A binder at this site on the DUF1573 domain-containing protein from Reichenbachiella had to cover exposed hydrophobic side chains on a set of strands while accommodating the acidic and basic residues around them. Burying the former without stranding a charge was the chemical problem posed to a 119-residue nanobody. All structures and changes in binding described here were computed, not measured.

Target sequence: MKNVILALGLIVALSAFHMTKENSFVWAKTLHNYGQIKQGVPVSTSFDFVNDGDVPLLILSAKASCGCTVADYTKGEIKPGEKGHVRTTYNAAKTGSFQKSITVQPSVGAPVQLMIKGEVIQ

Starting nanobody: QVKLQESGGGLVQPGESLTLSCAVSVRGFTILFMGWYRQAPGKQREMVASIRRGGTAYYLDSVKGRFTVSRDNTKNTVKLQMNSLKPEDTAIYYCNAIVFRGDDLNQYWGQGTQVTVSS

Computed backbone of the complex, before any changes:
């Protein structure tokens, strides 16, 4: 029991170490709170990141949860140590509280969720 | 304020070596990445090498095995050892640093140093 379990634990730890670096965004923020904003006046924010992974990556898509939000992003390959961004614009057309997501699909690794929130007032 | 100052450029023959150095003046901030970009006449600026705070480096494929990037985190200095230089390596070389500042991820550039490899 003792020696076999120790060896198995070591193998799992080494495998986990290799699996954690295929993509690794370091984001300055992943949530932006606009606070109170005026109806009909679009607002924008940038979600900046650096590729802290070991391989180049591409942003394949950045899709908002609604048509009220558009997202633009760094095109082309983003090498380890290069900076990129996802810029969002919210149209503020409907009054009230809002919370919207942007799903960022990289070329490698899991999707990233970015969030905006706030309250549209007249 | 963050300032970057490069040194070590010059004119060399093919096959020779140069060492570029860059001192980054910053206080109270952690520099996540340091690195080197280059821009040849008529071309876009391209990353040559980057090195994270822990020492893991990334290289442009065409310089792998010839160039070595290193950093000294106590002096905030990044160096690029360039061996077996080729005419194709002729460019202005720029030092680069990526730094966290509050909610911002900031990228800073040096003024550049010319490297010329005669044909």
């Amino acid at each position: 029991m003792k020696n076999v379990i120790l060896a198995l634990g070591l193998i799992v730890a080494l495998s986990a170490f290799h699996m954690t670096k295929e993509n690794s965004f370091v984001w300055a923020k992943t949530l932006h709170n606009y606070g109170q904003i005026k109806q009909g006046v679009p607002v924008s924010t940038s979600f900046d990141f650096v590729n802290d992974g070991d391989v180049p990556l591409l942003i394949l898509s950045a899709k908002a949860s609604c048509g009220c939000t558009v997202a633009d992003y760094t095109k082309g390959e983003i090498k380890p140590g290069e900076k990129g961004h996802v810029r969002t614009t919210y149209n503020a057309a409907k009054t009230g509280s809002f919370q919207k997501s942007i799903t960022v699909q990289p070329s490698v690794g899991a999707p990233v969720q970015l969030m905006i929130k706030g309250e549209v007032i007249q | 304020q963050v300032k970057l100052q490069e040194s070590g450029g010059g004119l060399v023959q093919p096959g020779e070596s140069l060492t570029l150095s860059c001192a980054v003046s910053v206080r109270g901030f952690t520099i996540l990445f340091m690195g080197w970009y280059r821009q040849a006449p008529g071309k876009q600026r391209e990353m040559v090498a980057s090195i994270r705070r822990g020492g893991t480096a990334y290289y442009l494929d065409s310089v792998k095995g010839r160039f070595t990037v290193s950093r000294d985190n106590t002096k905030n200095t990044v160096k690029l050892q360039m061996n077996s230089l080729k005419p194709e390596d002729t460019a202005i070389y720029y030092c680069n640093a990526i730094v966290f500042r509050g909610d911002d991820l900031n990228q800073y550039w040096g003024q550049g140093t010319q490297v010329t490899v005669s044909s």

Residues are numbered sequentially along each chain, not by an antibody convention, and all mutations are in the binder. In the starting model, binder Phe33 (CDR1) and Ile98 and Leu105 (CDR3) surrounded target Val50, while CDR2 met the target loops around Asp52 and Pro80. Each variant was made from the running best, initially this design.

## Variant 1: T30S/L105F

Thr30 in CDR1 had no steady target contact. Leu105 packed against target Asp48, Phe49 and Val50, and its backbone hydrogen-bonded to Lys83. The predicted interface for T30S/L105F was worse than that of the running best. Phe105 reached further, to target Val26 and Ala28, and Ser30 remained out of contact. However, binder Arg52 lost its salt bridge to target Asp54, and binder Asp104 approached the like-charged target Asp48, which may have outweighed the added packing.

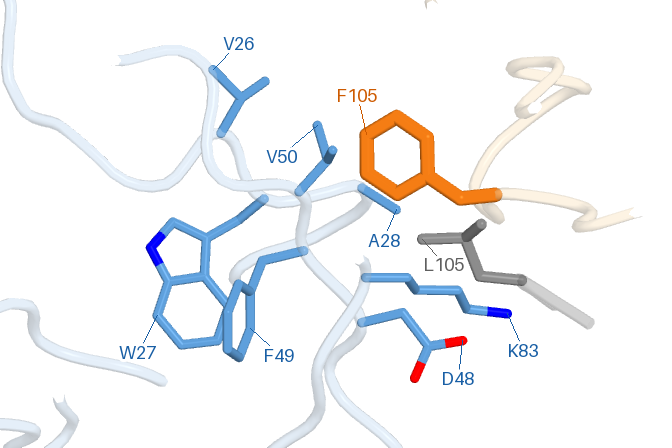
L105F near target Val26, Phe49 and Val50, with the old side chain gray, the new one orange and target residues blue. Only one of the repeated predictions is pictured each time, with dashes for its possible hydrogen bonds; some don't hold up in repeat predictions, and the text doesn't count them.

## Variant 2: R52N/L105F

L105F was next paired with a mutation of CDR2 Arg52, which formed salt bridges with target Asp52 and Asp54 and hydrogen bonds to the Asp52 and Gly53 backbone. In the modelled complex, this variant bound far less favorably than the running best, and no reliable pose emerged. A short, neutral asparagine probably could not replace arginine at this acidic loop.

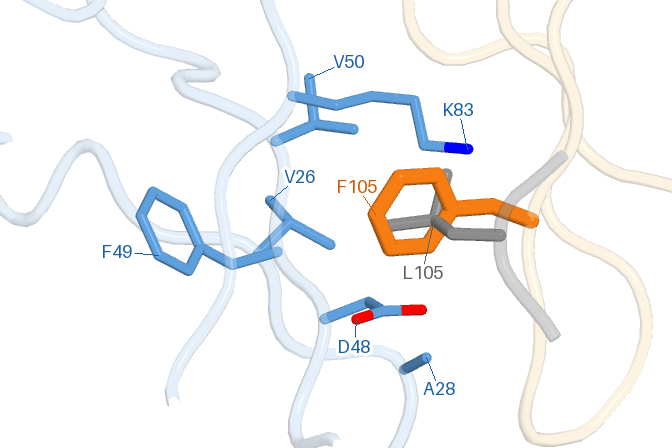
L105F beside target Val26, Asp48, Phe49 and Val50.

## Variant 3: I98F/D104E

In CDR3, Ile98 rested on target Val50, and Asp104 only grazed target Ala28. Binding was predicted to worsen sharply. The nanobody could not be placed with confidence, leaving no contacts to interpret, although a rigid ring may have been too bulky at position 98.

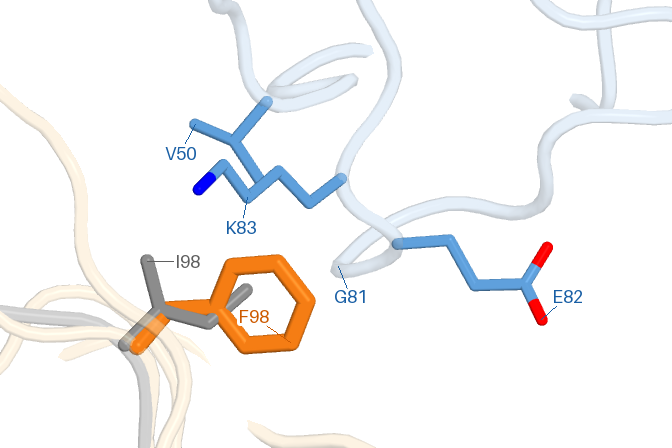
I98F laid onto the earlier design's pose, near target Val50, Glu82 and Lys83.

## Variant 4: I98F/F100R

The same mutation of Ile98 was combined with replacement of CDR3 Phe100, which lay against target Val26 and Ala28. The computed interface was far worse than that of the running best, again without a dependable pose. Suspicion fell on the shared I98F, but F100R was not separated from it.

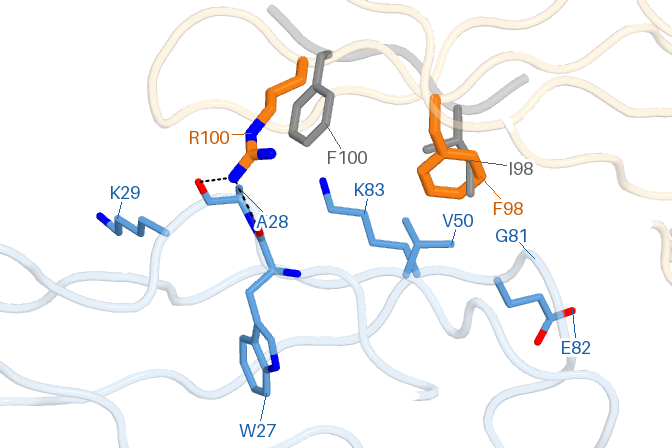
I98F and F100R with target Ala28, Lys29, Val50 and Lys83.

## Variant 5: Y58G/D103M

Tyr58 in CDR2 packed against target Pro56, Lys79 and Pro80, whereas Asp103 in CDR3 scarcely reached target Ala28. In the model, Y58G/D103M bound much less favorably, and its position was uncertain. Aromatic rings pack well against prolines, so removing the tyrosine side chain was the likelier cause.

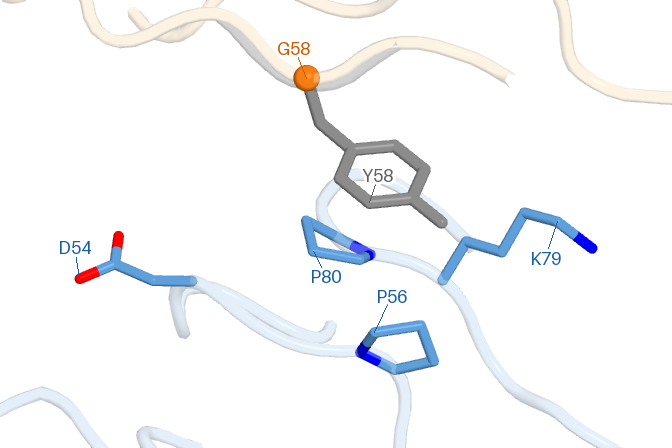
Y58G laid onto the earlier design's pose, near target Pro56, Lys79 and Pro80.

## Variant 6: F33S/L105F

Phe33 covered target Val50, Asp52 and Gly81, and Leu105 lay along the target strand from Asp48 to Val50. Predicted binding improved greatly, and this variant became the running best.

Ser33 hydrogen-bonded to the target Gly81 backbone. Phe105 spread onto target Met19, Val26, Trp27 and Ala28 and added a backbone hydrogen bond to Asp48. Binder Leu32 now reached target Val50, and framework Tyr37 hydrogen-bonded to target Glu82, although the Arg52 salt bridge to target Asp54 was lost. Since L105F had not helped in its earlier pairings, the smaller residue at 33 may have let the surfaces settle together, but neither mutation was tested alone.

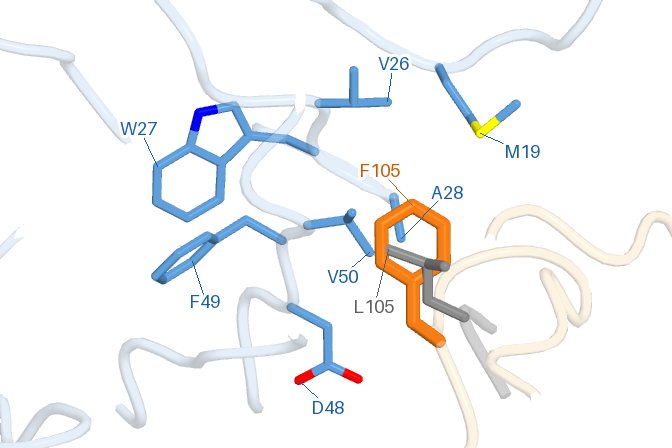
L105F among target Met19, Val26, Trp27, Phe49 and Val50.

## Variant 7: I98F/G102E

Ile98 now contacted target Glu82 and Lys83 as well as Val50, while CDR3 Gly102 brushed target Ala28. The predicted interface fell far below that of the running best, with no trustworthy pose. I98F had now behaved this way with three different partners, suggesting that the space beside target Val50 could not take a ring from this position.

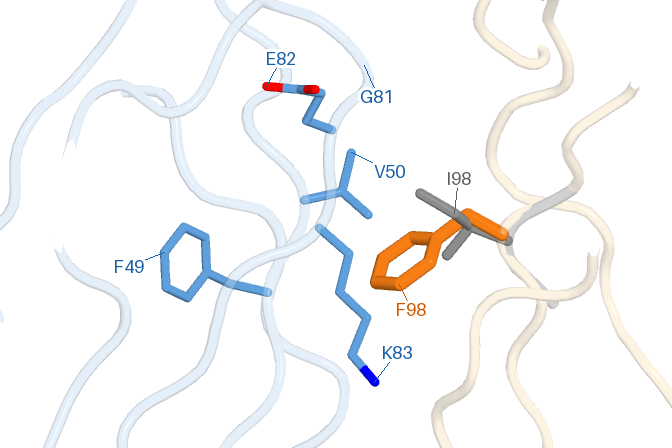
I98F laid onto the earlier design's pose, near target Phe49, Val50 and Lys83.

## Variant 8: L32I/T56S

Leu32 in CDR1 packed against target Met19 and Val50, and Thr56 in CDR2 made no lasting contact. In the modelled complex, L32I/T56S bound more favorably, and both mutations were carried forward. Ile32 kept the same partners, and Ser56 lightly touched target Asp54. Binder Arg52 regained its salt bridge to Asp54 while giving up a hydrogen bond to the target Asp52 backbone. That exchange may have helped, but the contacts did not clearly explain the gain.

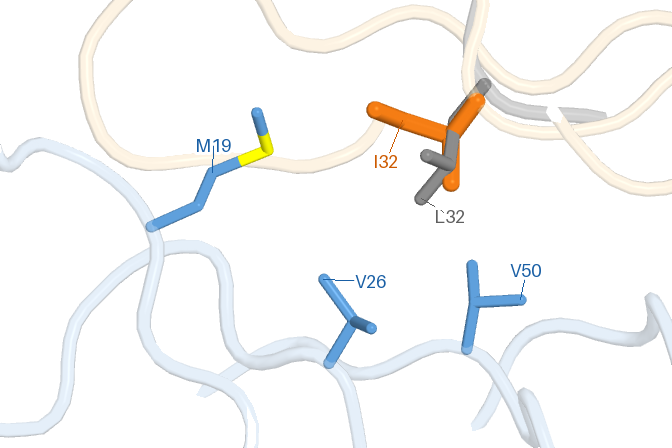
L32I beside target Met19, Val26 and Val50.

## Variant 9: I32L/R52S

Ile32, on target Met19 and Val50, was returned to leucine, and serine replaced the Arg52 that bridged target Asp52 and Asp54. Binding was predicted to weaken greatly. Leu32 packed against target Val26 and Val50, but Ser52 made only slight contact with target Asp52, and binder Tyr37 lost its hydrogen bond to target Glu82. Losing arginine's charge and reach was probably the main cost.

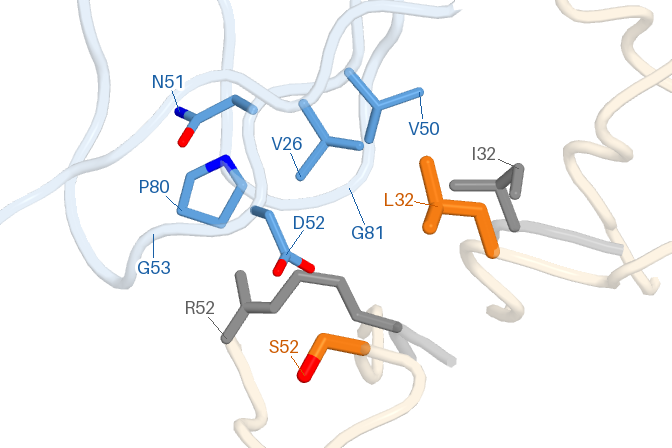
R52S and I32L with target Val26, Val50, Asp52 and Gly53.

## Variant 10: F100R/D104Y

Phe100 lay against target His18, Met19 and Ala28, and Asp104 sat close to the like-charged target Asp48. The computed interface was better than that of the running best, and both mutations were retained.

Arg100 packed against target Ala28 and hydrogen-bonded to its backbone. Tyr104 hydrogen-bonded to target Lys29 and Thr45 and packed against Lys29 and Ser46. Binder Arg52 traded its salt bridge with target Asp52 for a hydrogen bond to that residue's backbone. Relief of charge repulsion and the new polar contacts plausibly both contributed. The tolerance of Arg100 here also pointed to I98F as the difficulty in variant 4.

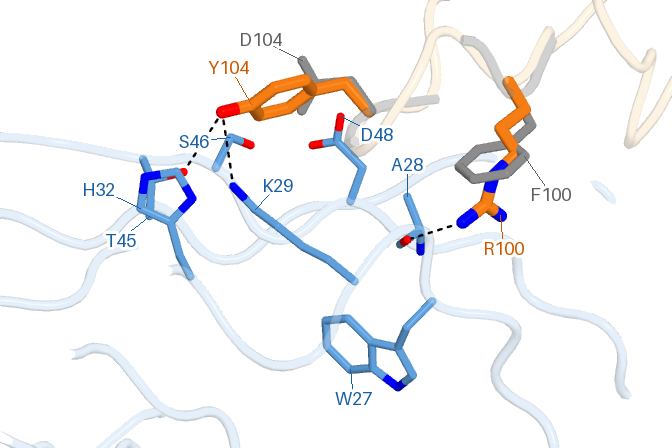
D104Y and F100R with target Ala28, Lys29, Thr45, Ser46 and Asp48.

## Variant 11: I98Q/D103V

Ile98 still contacted target Val50, Glu82 and Lys83, and Asp103 now packed against target Lys29. In the model, this variant bound far less favorably and had no well-defined pose. A polar amide may have suited Val50 poorly, though removing an acid beside Lys29 could also have mattered.

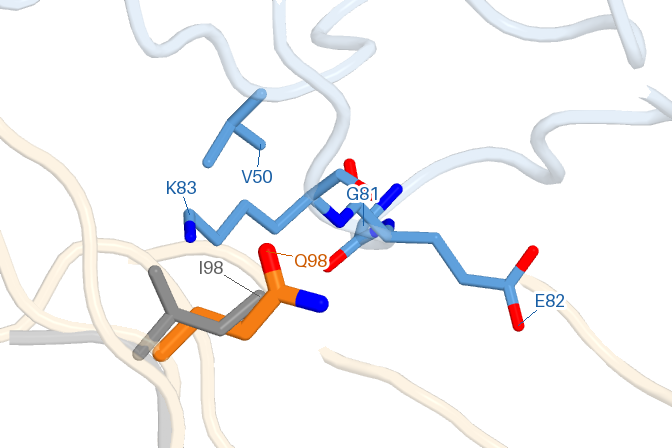
I98Q laid onto the earlier design's pose, near target Val50, Glu82 and Lys83.

## Variant 12: Y104D/F105L

Two starting residues were restored, replacing Tyr104, bonded to target Lys29 and Thr45, and Phe105, which spanned the target strands from Val26 to Val50. Predicted binding worsened. Asp104 lacked the tyrosine's hydrogen bonds and again faced target Asp48. Leu105 kept the backbone hydrogen bonds but missed target Val26 and Trp27. Either loss could have accounted for the decline.

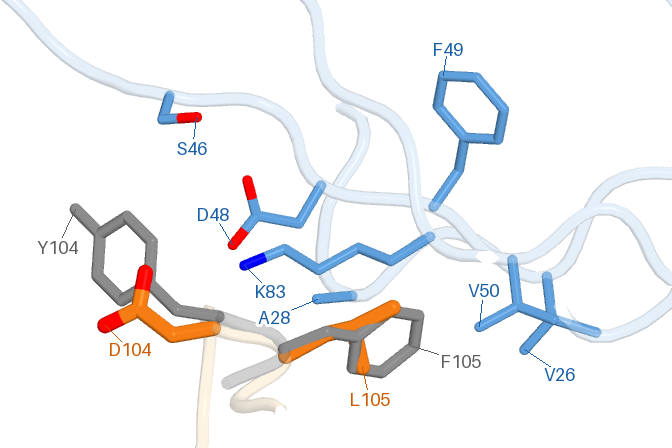
F105L and Y104D with target Val26, Ser46, Asp48 and Phe49.

## Variant 13: Y58V/F105W

Tyr58 lay on target Pro56, Lys79 and Pro80, and Phe105 covered the patch around target Phe49. The predicted interface was much poorer than that of the running best, and no pose was credible. Valine may have been too short to cover the prolines, or tryptophan too large for its site.

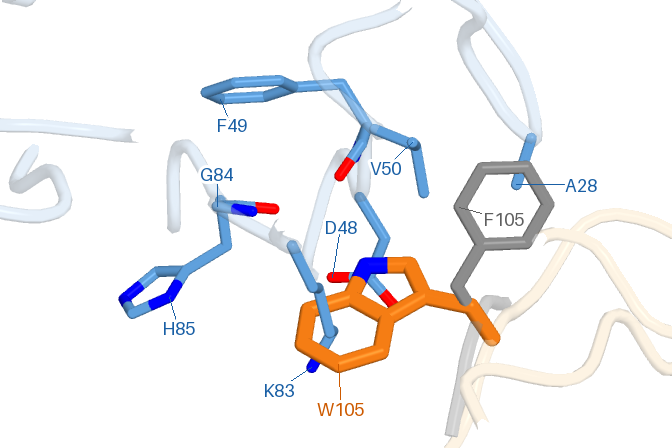
F105W laid onto the earlier design's pose, near target Asp48, Phe49, Val50 and Lys83.

## Variant 14: S33T/F105L

Ser33 hydrogen-bonded to the target Gly81 backbone, and the contacts of Phe105 included target Val26 and Trp27. In the modelled complex, S33T/F105L bound less favorably than the running best. Thr33 touched Gly81 without the hydrogen bond, perhaps because its methyl group redirected the hydroxyl. Leu105 again fell short of Val26 and Trp27, as in variant 12, which supported a role for the ring.

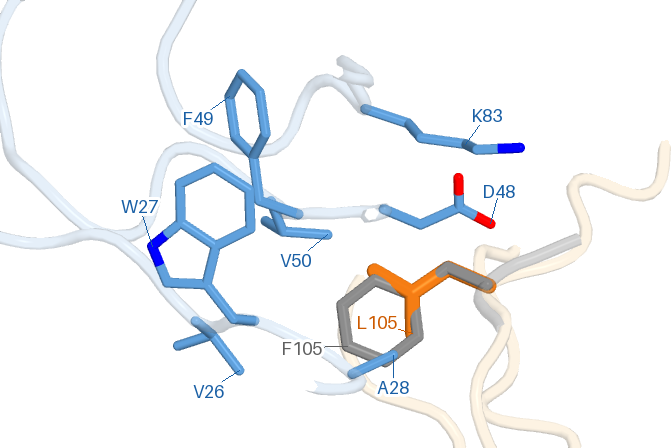
F105L beside target Val26, Trp27, Phe49 and Val50.

## Variant 15: I32L/F105Y

Ile32 rested on target Val50, next to the patch covered by Phe105. Binding was predicted to deteriorate markedly, and the complex could not be modelled with confidence. Leu32 had been compatible with a defined pose before, so the added hydroxyl at 105, possibly buried without a partner, was the stronger suspect.

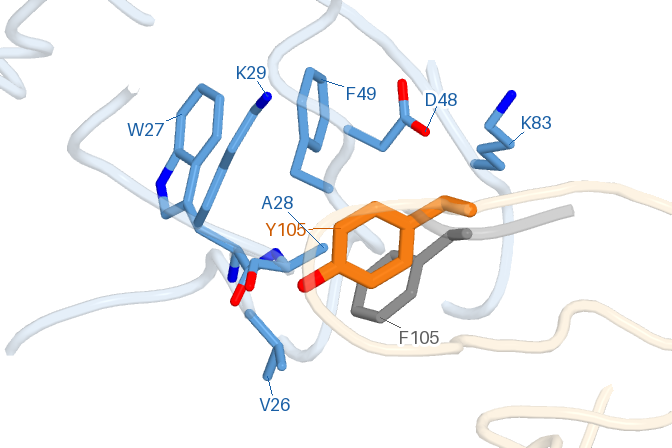
F105Y laid onto the earlier design's pose, near target Val26, Trp27 and Phe49.

## Variant 16: R52K/Y58L

Arg52 formed a salt bridge with target Asp54 and hydrogen bonds to the Asp52 and Gly53 backbone, while Tyr58 packed against target Pro56, Lys79 and Pro80. The computed interface was far worse than that of the running best, with no reliable pose. Lysine kept the charge but lacked arginine's broad hydrogen-bonding group, and leucine lacked a flat ring. Their effects could not be separated.

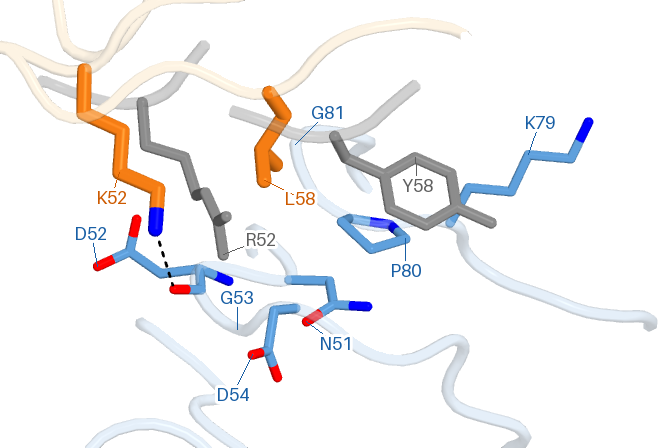
R52K and Y58L with target Asp52, Gly53, Asp54, Lys79 and Pro80.

## Final design and preferences of the site

The best design overall was variant 10, which carried L32I/F33S/T56S/F100R/D104Y/L105F. It was predicted to bind far better than the starting nanobody, with a confidently modelled interface.

Final nanobody: QVKLQESGGGLVQPGESLTLSCAVSVRGFTIISMGWYRQAPGKQREMVASIRRGGSAYYLDSVKGRFTVSRDNTKNTVKLQMNSLKPEDTAIYYCNAIVRRGDYFNQYWGQGTQVTVSS

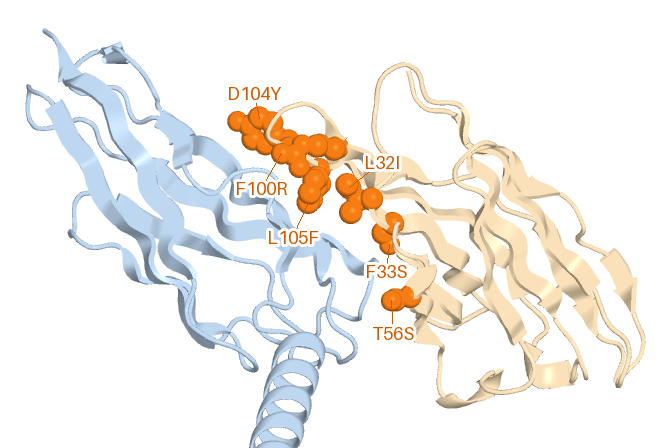
The final complex, with the target pale blue, the binder pale orange and side chains differing from the start as orange spheres.

Although mutations were only tested in pairs, the predictions favored a hydrophobic center, with binder Ile32 and Ile98 on target Val50 and Phe105 extending from Phe49 to Val26 and Trp27. Beside it, they favored a small hydrogen-bonding serine at binder position 33, facing target Gly81. One flank relied on binder Arg52 at the acidic target loop and Tyr58 on the prolines, supported by Tyr37, Met47 and Ser50 along target Lys79 to Glu82. On the other, binder Arg100 and Tyr104 supplied long side chains that hydrogen-bonded to target Ala28, Lys29 and Thr45.

The predictions disfavored variants with phenylalanine or glutamine at binder position 98, threonine at 33, or any tested replacement of Arg52 or Tyr58. They also argued against an acid at 104 near target Asp48 and, once Ser33 was present, against a residue at 105 that was smaller, larger or more polar than phenylalanine.